# Nanobody replacements at a histidine site on Thoeris ThsB

A histidine in a loop beside a helix marks this site on the TIR-like domain-containing protein ThsB, a Thoeris protein from Eubacteriales. The binder was a nanobody, numbered here sequentially along its chain. All complexes were modeled, and every binding outcome is a prediction drawn from those models rather than a measurement.

Target sequence: MPALKDRHLVVSRSKDHREIYETVSEWLNTTNYFKWTDDSVTYNDELEGVELKRRRLLLRRRIETCSCVVLFAEMYEEYREWMDLVIDAANEFHKPLVGVKARDESPLPKRMQINCRVTVRYQRNVIVAAIQEYSL

Starting nanobody: QVQLQESGGGLVQPGGSLRLSCAASGSTSGISSSGWYRQAPGKQRELVAAITTKGRTQYADSVKGRFTISRDNAKNTVYLQMNSLKPEDTAVYYCTAYDREAPALYWGQGTQVTVSS

In silico complex, binder last:
């Protein structure tokens, strides 16, 4: 087989929603014939000033070179400003956005409806398939 | 607001070449990247090529080595040189521009490229 393409993924996450990210990471790690690198940047709401500015710059740099961005609707409203920065950078650099619906069936945020290439339920098979299909 | 005008589409034989142009007008000073997408009948719109104002390019795997994106900053125009065209390149090609200060992603109306003998 030819060498597997390394997919650099930026998964939106915060320190308060770690479980959501960790479950998806496990699903990706256990998918046959799938190579990926985790280039995610974790939002920390305790950061201010220069530290926050540096974290935002790092996020933009990671998105500029990534294969795919994954957004979780479940964290969107609590971290709206951060999530909007993720969406804006993905649009600027033409990176595919894969949206993941909330587990509690809350409505999908409008910015995700408009900007995600695809939106899927929080289920292993559809999330992995979306990442495989839409990653650059 | 930014307005985008595509041109250069048409009918071409396999192996032929076309050059698409995308002229940006309006409030263009905030544009930081531009790109070309295409959509074939029954398929989803896909990125073909993108370029930043700093000159960094990216290409879909299916067009690498055949297509070249470039930018003329003086004319606010982005080009897509398409060589060695194949029937599977047949699609409507859309120009985009991202205005970082808006922020907003703008789209043109599209231009048809048909590769057929």
């Amino acid at each position: 087989m030819p060498a597997l393409k390394d997919r650099h993924l930026v998964v939106s996450r915060s320190k308060d929603h770690r479980e959501i990210y960790e479950t998806v990471s496990e699903w990706l790690n256990t998918t046959n014939y799938f190579k990926w690198t985790d280039d995610s940047v974790t939002y920390n709401d305790e950061l201010e000033g220069v530290e926050l500015k540096r974290r935002r710059l790092l996020l933009r740099r990671r998105i500029e070179t990534c294969s795919c961005v994954v957004l979780f609707a479940e964290m969107y409203e609590e971290y709206r400003e951060w999530m909007d920065l993720v969406i804006d950078a993905a649009n600027e650099f033409h990176k595919p956005l894969v949206g993941v619906k909330a587990r509690d069936e809350s409505p999908l945020p409008k910015r995700m409806q408009i900007n995600c290439r695809v939106t899927v339920r929080y289920q292993r098979n559809v999330i992995v398939a979306a990442i495989q299909e839409y990653s650059l | 607001q930014v307005q985008l005008q595509e041109s250069g589409g048409g009918l071409v034989q396999p192996g032929g070449s076309l050059r698409l142009s995308c002229a940006a007008s309006g409030s263009t000073s905030g544009i930081s990247s531009s790109g070309w997408y295409r959509q074939a009948p029954g398929k989803q719109r896909e990125l073909v090529a993108a370029i930043t104002t700093k000159g960094r390019t990216q290409y879909a795997d299916s067009v690498k080595g055949r297509f070249t994106i470039s930018r003329d900053n003086a004319k606010n125009t982005v080009y897509l040189q398409m060589n060695s065209l194949k029937p599977e390149d047949t699609a409507v090609y859309y120009c985009t521009a991202y205005d970082r200060e808006a922020p907003a992603l703008y789209w043109g109306q599209g231009t048809q490229v048909t590769v057929s003998s």

The starting model surrounded target His94 with binder Ser33, Tyr37, Leu47 and Ala50. Each step was compared with the working design, the best one up to that point.

## 1. Ser32Tyr/Arg100Thr

Binder Ser32, in CDR1, hydrogen-bonded to target Glu92, while Arg100, in CDR3, lay near the like charge of target Arg60. Predicted affinity was far lower with the pair replaced. The variant could not be placed reliably, and neither replacement could be blamed individually.

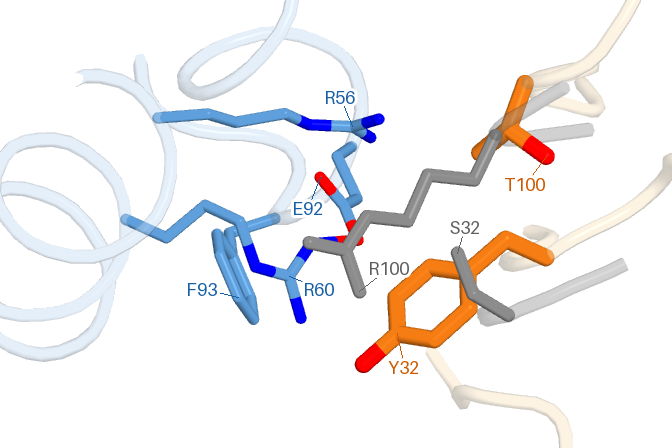
Ser32Tyr/Arg100Thr near target Arg56, Arg60, Glu92 and Phe93, with old side chains gray, new ones orange and target residues blue. Throughout, dashed lines are the polar contacts of just the one model drawn; the text counts only contacts that most of the models share.

## 2. Ser32Asp

This step changed only the binder serine that bonded to target Glu92. Aspartate was expected to hurt badly, and no dependable complex emerged. It probably set one negative charge against another where a hydroxyl had donated a hydrogen bond.

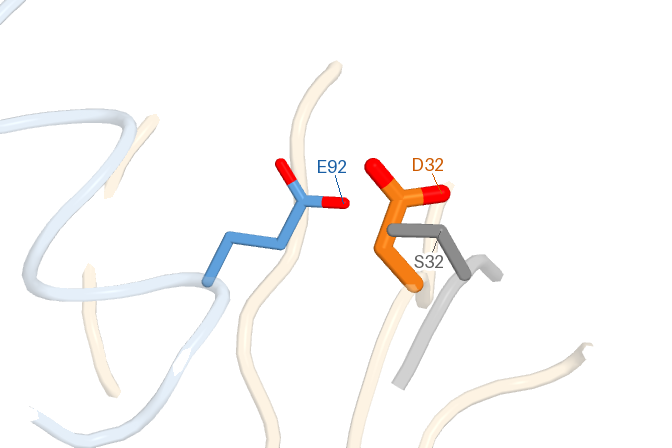
Ser32Asp beside target Glu92.

## 3. Arg100Ser

Serine replaced the binder arginine near target Arg60. The variant was far inferior by the score, with no trustworthy binding geometry. Removing the like charge was evidently not enough, perhaps because the arginine also supplied useful bulk.

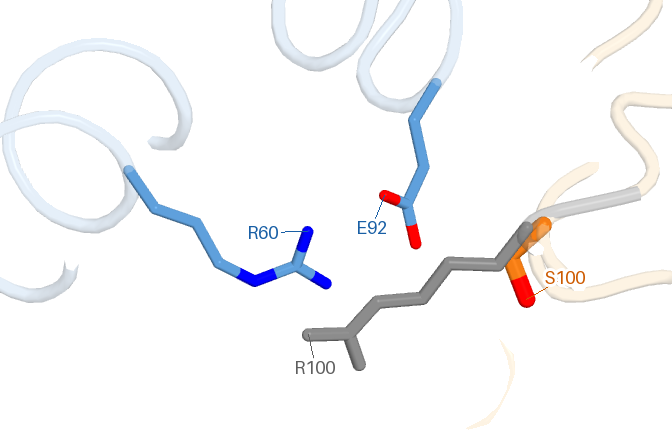
Arg100Ser with target Arg60 and Glu92.

## 4. Arg100Trp

The same binder arginine, facing target Arg60, became tryptophan. Predicted affinity was essentially unchanged, and the starting design was retained. Tryptophan lay against target Arg56, Leu57 and Arg60, with a backbone hydrogen bond to that Arg56. A large ring seemed acceptable here, although the contacts did not explain the lack of gain.

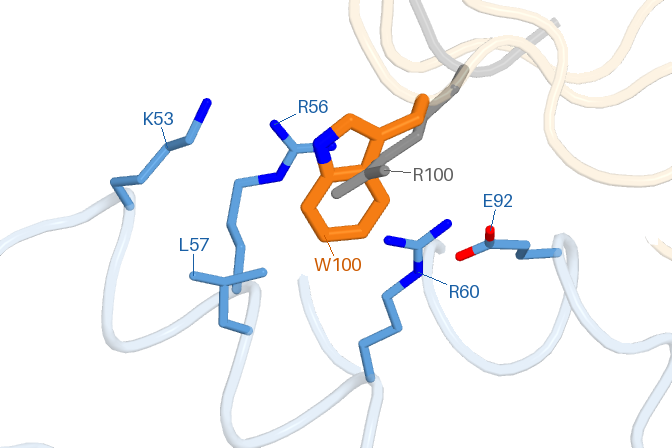
Arg100Trp among target Lys53, Arg56, Leu57, Arg60 and Glu92.

## 5. Gly35Ser/Thr96Ser

Binder Gly35 in CDR1 and Thr96 in CDR3 each grazed target His94. Two serines gave lower predicted affinity. Ser35 pressed against the histidine, but Ser96 had no persistent target contact. Binder Tyr37 also lost its packing with His94, and binder Thr52 its packing with target Phe93, suggesting that the pair had disturbed a close fit.

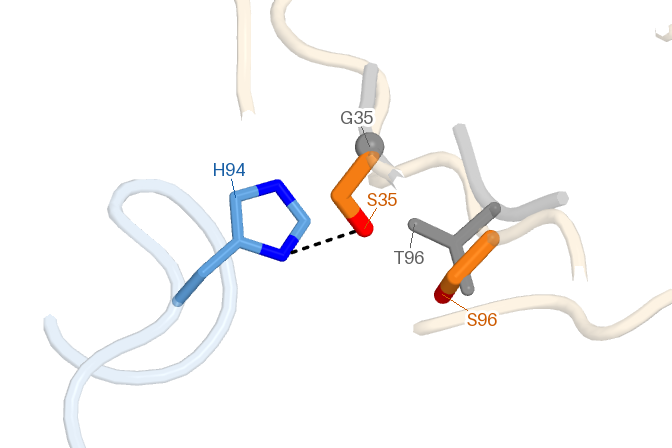
Gly35Ser/Thr96Ser around target His94.

## 6. Thr52Ser/Pro103Leu

Binder Thr52 in CDR2 rested on target Phe93, and Pro103 in CDR3 on target Asp88. Together the replacements were expected to hurt severely. The complex was too uncertain to interpret, though losing either threonine's methyl group or proline's backbone constraint could have mattered.

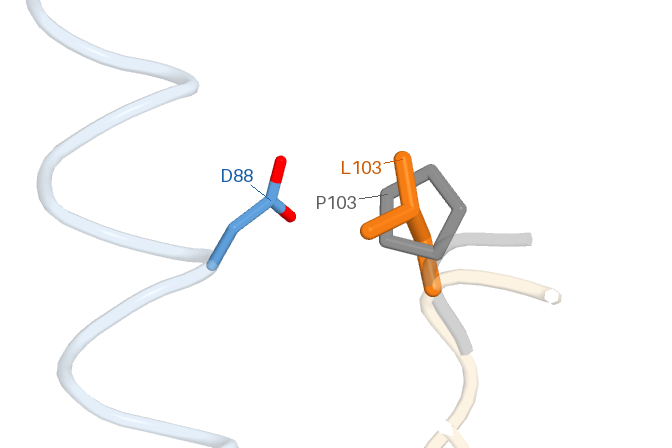
Pro103Leu beside target Asp88.

## 7. Ser33Lys

Binder Ser33 in CDR1 nestled against target Glu92, hydrogen-bonding to its backbone and to target His94. With lysine, predicted affinity was much lower and no reliable placement was found. Despite the nearby acid, a long cation probably could not reproduce serine's short-range bonds.

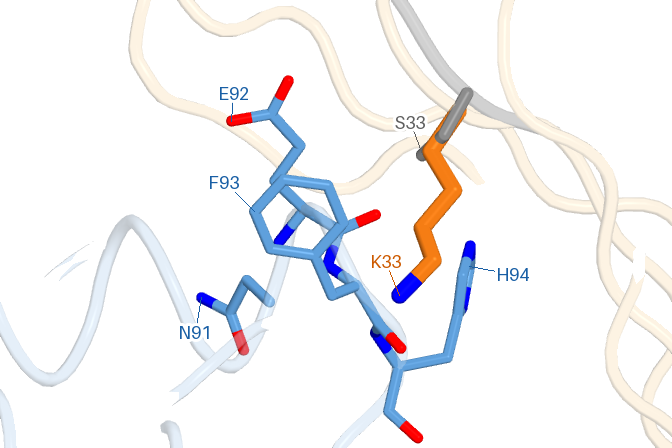
Ser33Lys, laid onto the earlier design's pose, with target Asn91, Glu92, Phe93 and His94.

## 8. Ser34His/Arg100Asp

Binder Ser34 in CDR1 brushed target His94, and binder Arg100 still faced target Arg60. By the score, this pair was far inferior. No convincing complex formed, so an acid offered to Arg60 brought no visible benefit, though its effect could not be separated from that of the bulkier residue at 34.

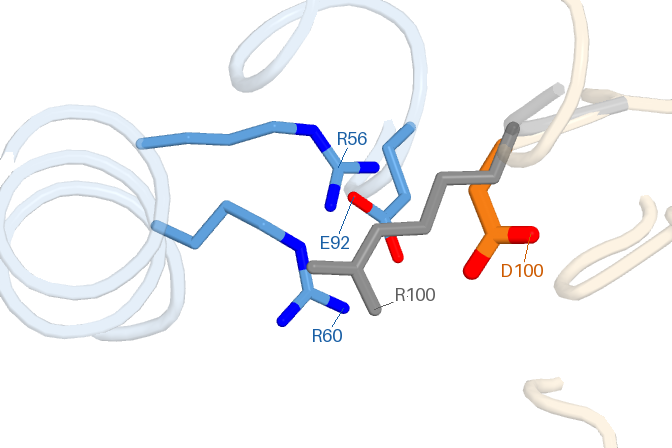
Arg100Asp near target Arg56, Arg60 and Glu92.

## 9. Gln58Phe

Binder Gln58 in CDR2 hydrogen-bonded to target Lys95 and the backbone of target Phe93. Phenylalanine left predicted affinity about level and was not adopted. The ring gave up both bonds and settled against target Leu136, apparently an even trade of polar for hydrophobic contact.

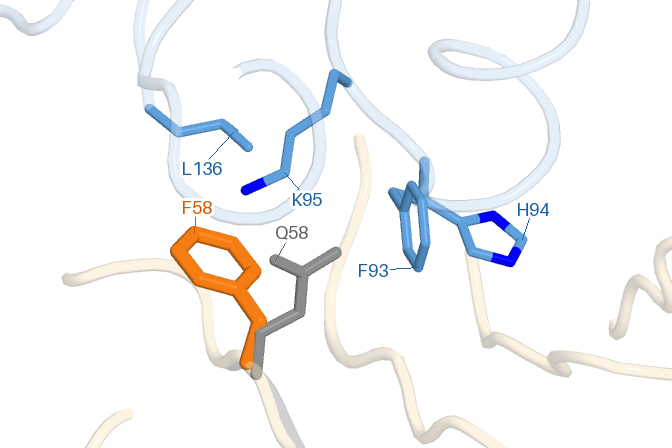
Gln58Phe with target Phe93, His94, Lys95 and Leu136.

## 10. Arg100Ser/Leu105Phe

Binder Arg100 neighbored target Arg60, while Leu105 in CDR3 lightly touched target Asn91 and His94. Predicted affinity was far lower, and the binding geometry was unresolved. Arg100Ser had done the same alone, so this step said little about phenylalanine.

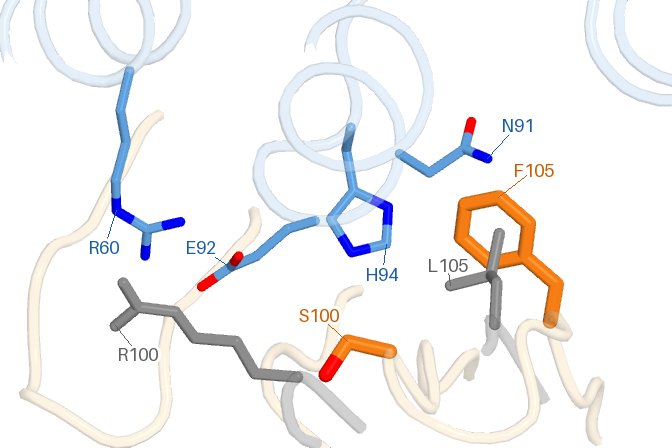
Arg100Ser/Leu105Phe with target Arg60, Asn91, Glu92 and His94.

## 11. Gly35Val/Arg100Lys

Binder Gly35 skimmed target His94, and binder Arg100 sat close to target Arg60. The combination was expected to hurt greatly and yielded no credible complex. Valine may have crowded the histidine, while lysine kept the like charge, but their effects were not separated.

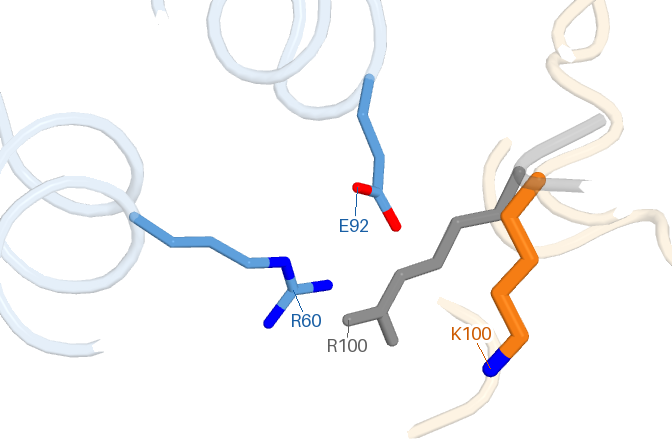
Arg100Lys, laid onto the earlier design's pose, near target Arg60 and Glu92.

## 12. Arg100Tyr

Tyrosine replaced the binder arginine opposite target Arg60. Predicted affinity was higher, and this became the working design. Tyr100 lay along target Arg56 and Arg60 and made a backbone hydrogen bond to that Arg56, although binder Gln58 lost its bond to the target Phe93 backbone.

A neutral ring plausibly removed repulsion while keeping the bulk that serine lacked. Tryptophan had made similar contacts without a gain, so the reason tyrosine did better remained unclear.

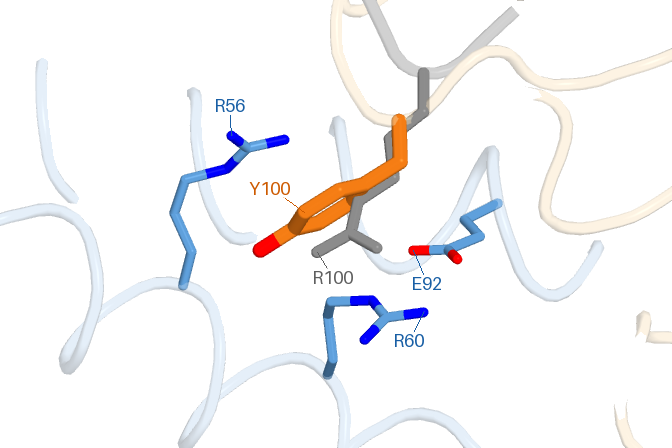
Arg100Tyr with target Arg56, Arg60 and Glu92.

## 13. Tyr100Asp

Aspartate replaced the binder tyrosine that lay across target Arg56 and Arg60. The result was far inferior by the score and could not be positioned with confidence. This isolated replacement suggested that broad contact with the arginines mattered more than an opposite charge on a short side chain.

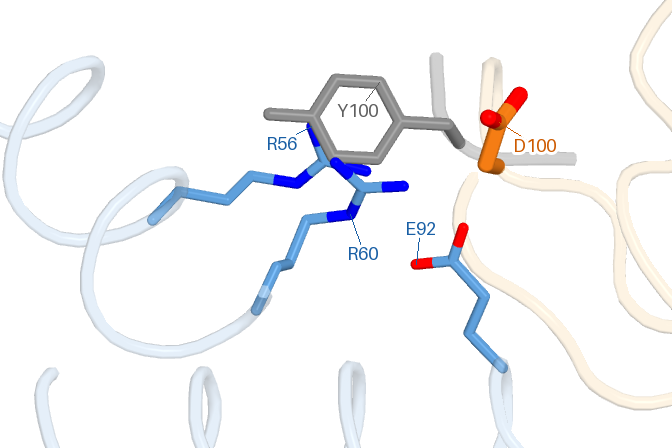
Tyr100Asp with target Arg56, Arg60 and Glu92.

## 14. Ser32Thr/Gln58Leu

Binder Ser32 hydrogen-bonded to target Glu92, while binder Gln58 now made only glancing contact with target Phe93, His94 and Leu136. The pair was superior by the score and was carried forward alongside Tyr100.

Thr32 preserved the bond to Glu92, and Leu58 rested against Leu136. With glutamine's hydrogen bonds already gone, a hydrophobic contact may have come at little cost, but neither replacement was tested alone.

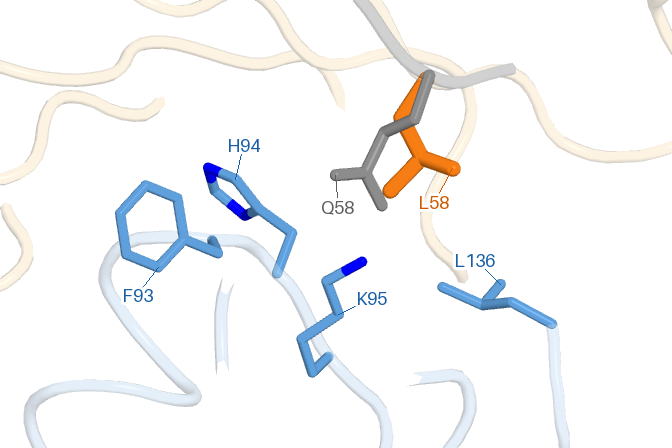
Gln58Leu with target Phe93, His94, Lys95 and Leu136.

## 15. Ala50Ser/Arg56Tyr

In CDR2, binder Ala50 sat against target His94, and binder Arg56 lay on target Glu64 in a salt bridge. The two replacements were expected to hurt. Ser50 kept the histidine contact, but Tyr56 scarcely reached Glu64. The lost salt bridge was the likelier cause, though a cost from serine could not be excluded.

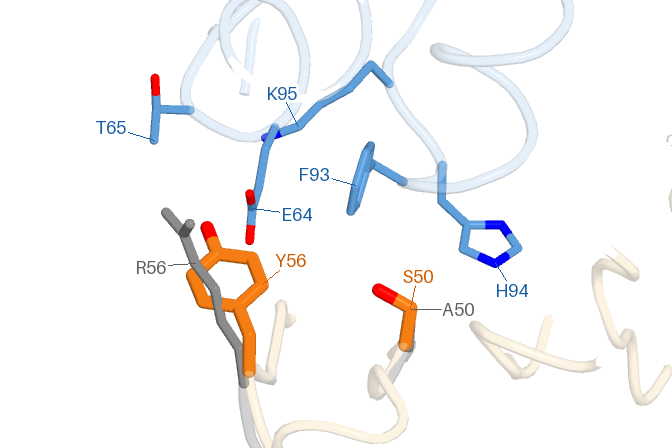
Ala50Ser/Arg56Tyr with target Glu64, Thr65, Phe93, His94 and Lys95.

## 16. Gly35Leu/Thr96His

Binder Gly35 and Thr96 both lay at the edge of contact with target His94. Enlarging them gave far lower predicted affinity and no dependable model of the complex. There was probably too little room beside the histidine for this pair.

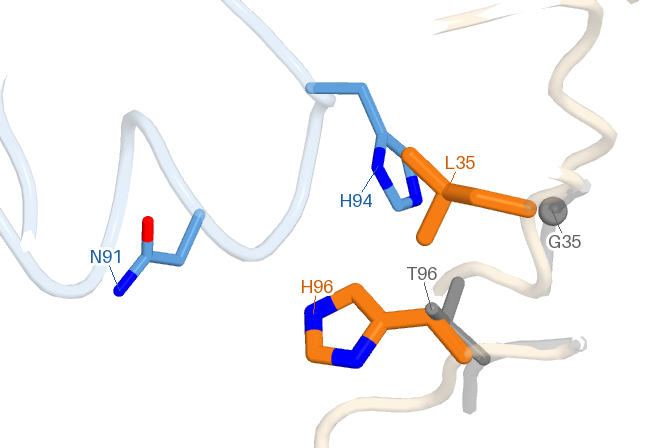
Gly35Leu/Thr96His, laid onto the earlier design's pose, near target Asn91 and His94.

## 17. Gly35Gln/Leu105Asp

Binder Gly35 grazed target His94, and binder Leu105 now leaned on target Asn91. This variant was far inferior by the score, and its placement was uncertain. Crowding at 35 or a charge in place of leucine's nonpolar surface could each have been responsible.

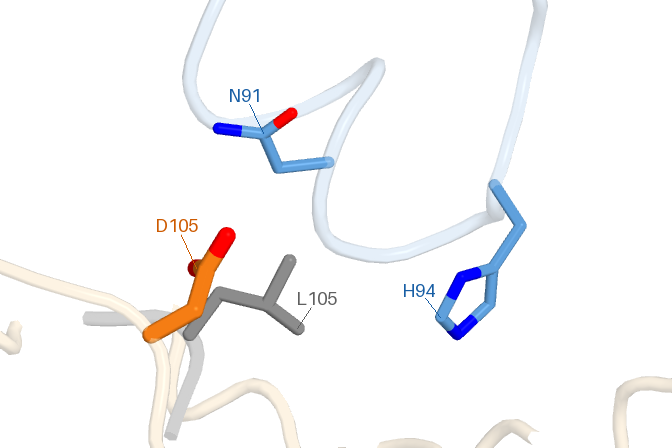
Gly35Gln/Leu105Asp, laid onto the earlier design's pose, near target Asn91 and His94.

## The final design

The best design came from step 14 and carried Ser32Thr/Gln58Leu/Arg100Tyr. Its predicted affinity was far higher than that of the start, and its interface was modeled with moderate confidence.

Final nanobody: QVQLQESGGGLVQPGGSLRLSCAASGSTSGITSSGWYRQAPGKQRELVAAITTKGRTLYADSVKGRFTISRDNAKNTVYLQMNSLKPEDTAVYYCTAYDYEAPALYWGQGTQVTVSS

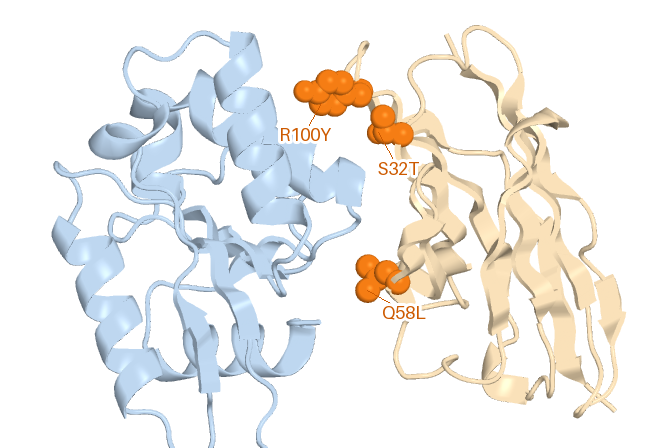
The whole final complex, with the target pale blue, the binder pale orange and the side chains that differ from the start as orange spheres.

## What the predictions favored on this target

The modeled interface centered on target Asn91 through His94. Binder Tyr37, Leu47 and Ala50 enclosed the histidine, with Ser33 and Tyr37 hydrogen-bonding to it. Binder Thr52 covered target Phe93, Tyr98 met Asn91 and Glu92, and Leu105 met Asn91. Near target Glu92, the predictions favored small hydroxyl side chains, serine or threonine at binder 32 and serine at 33, and disfavored aspartate at 32 and lysine at 33.

Farther out, they favored tyrosine at binder 100 against target Arg56 and Arg60, where tryptophan only matched the original arginine and serine or aspartate fared far worse. Leucine at binder 58 against target Leu136, and arginine at binder 56 against target Glu64, were also preferred, though on the evidence of paired replacements.

The predictions argued against added bulk around target His94. Every variant that replaced binder Gly35 fared worse, albeit always with a second change. They also gave no support to choosing by charge alone, since short acids opposite the target's arginines and lysine beside its glutamate both lowered predicted affinity sharply.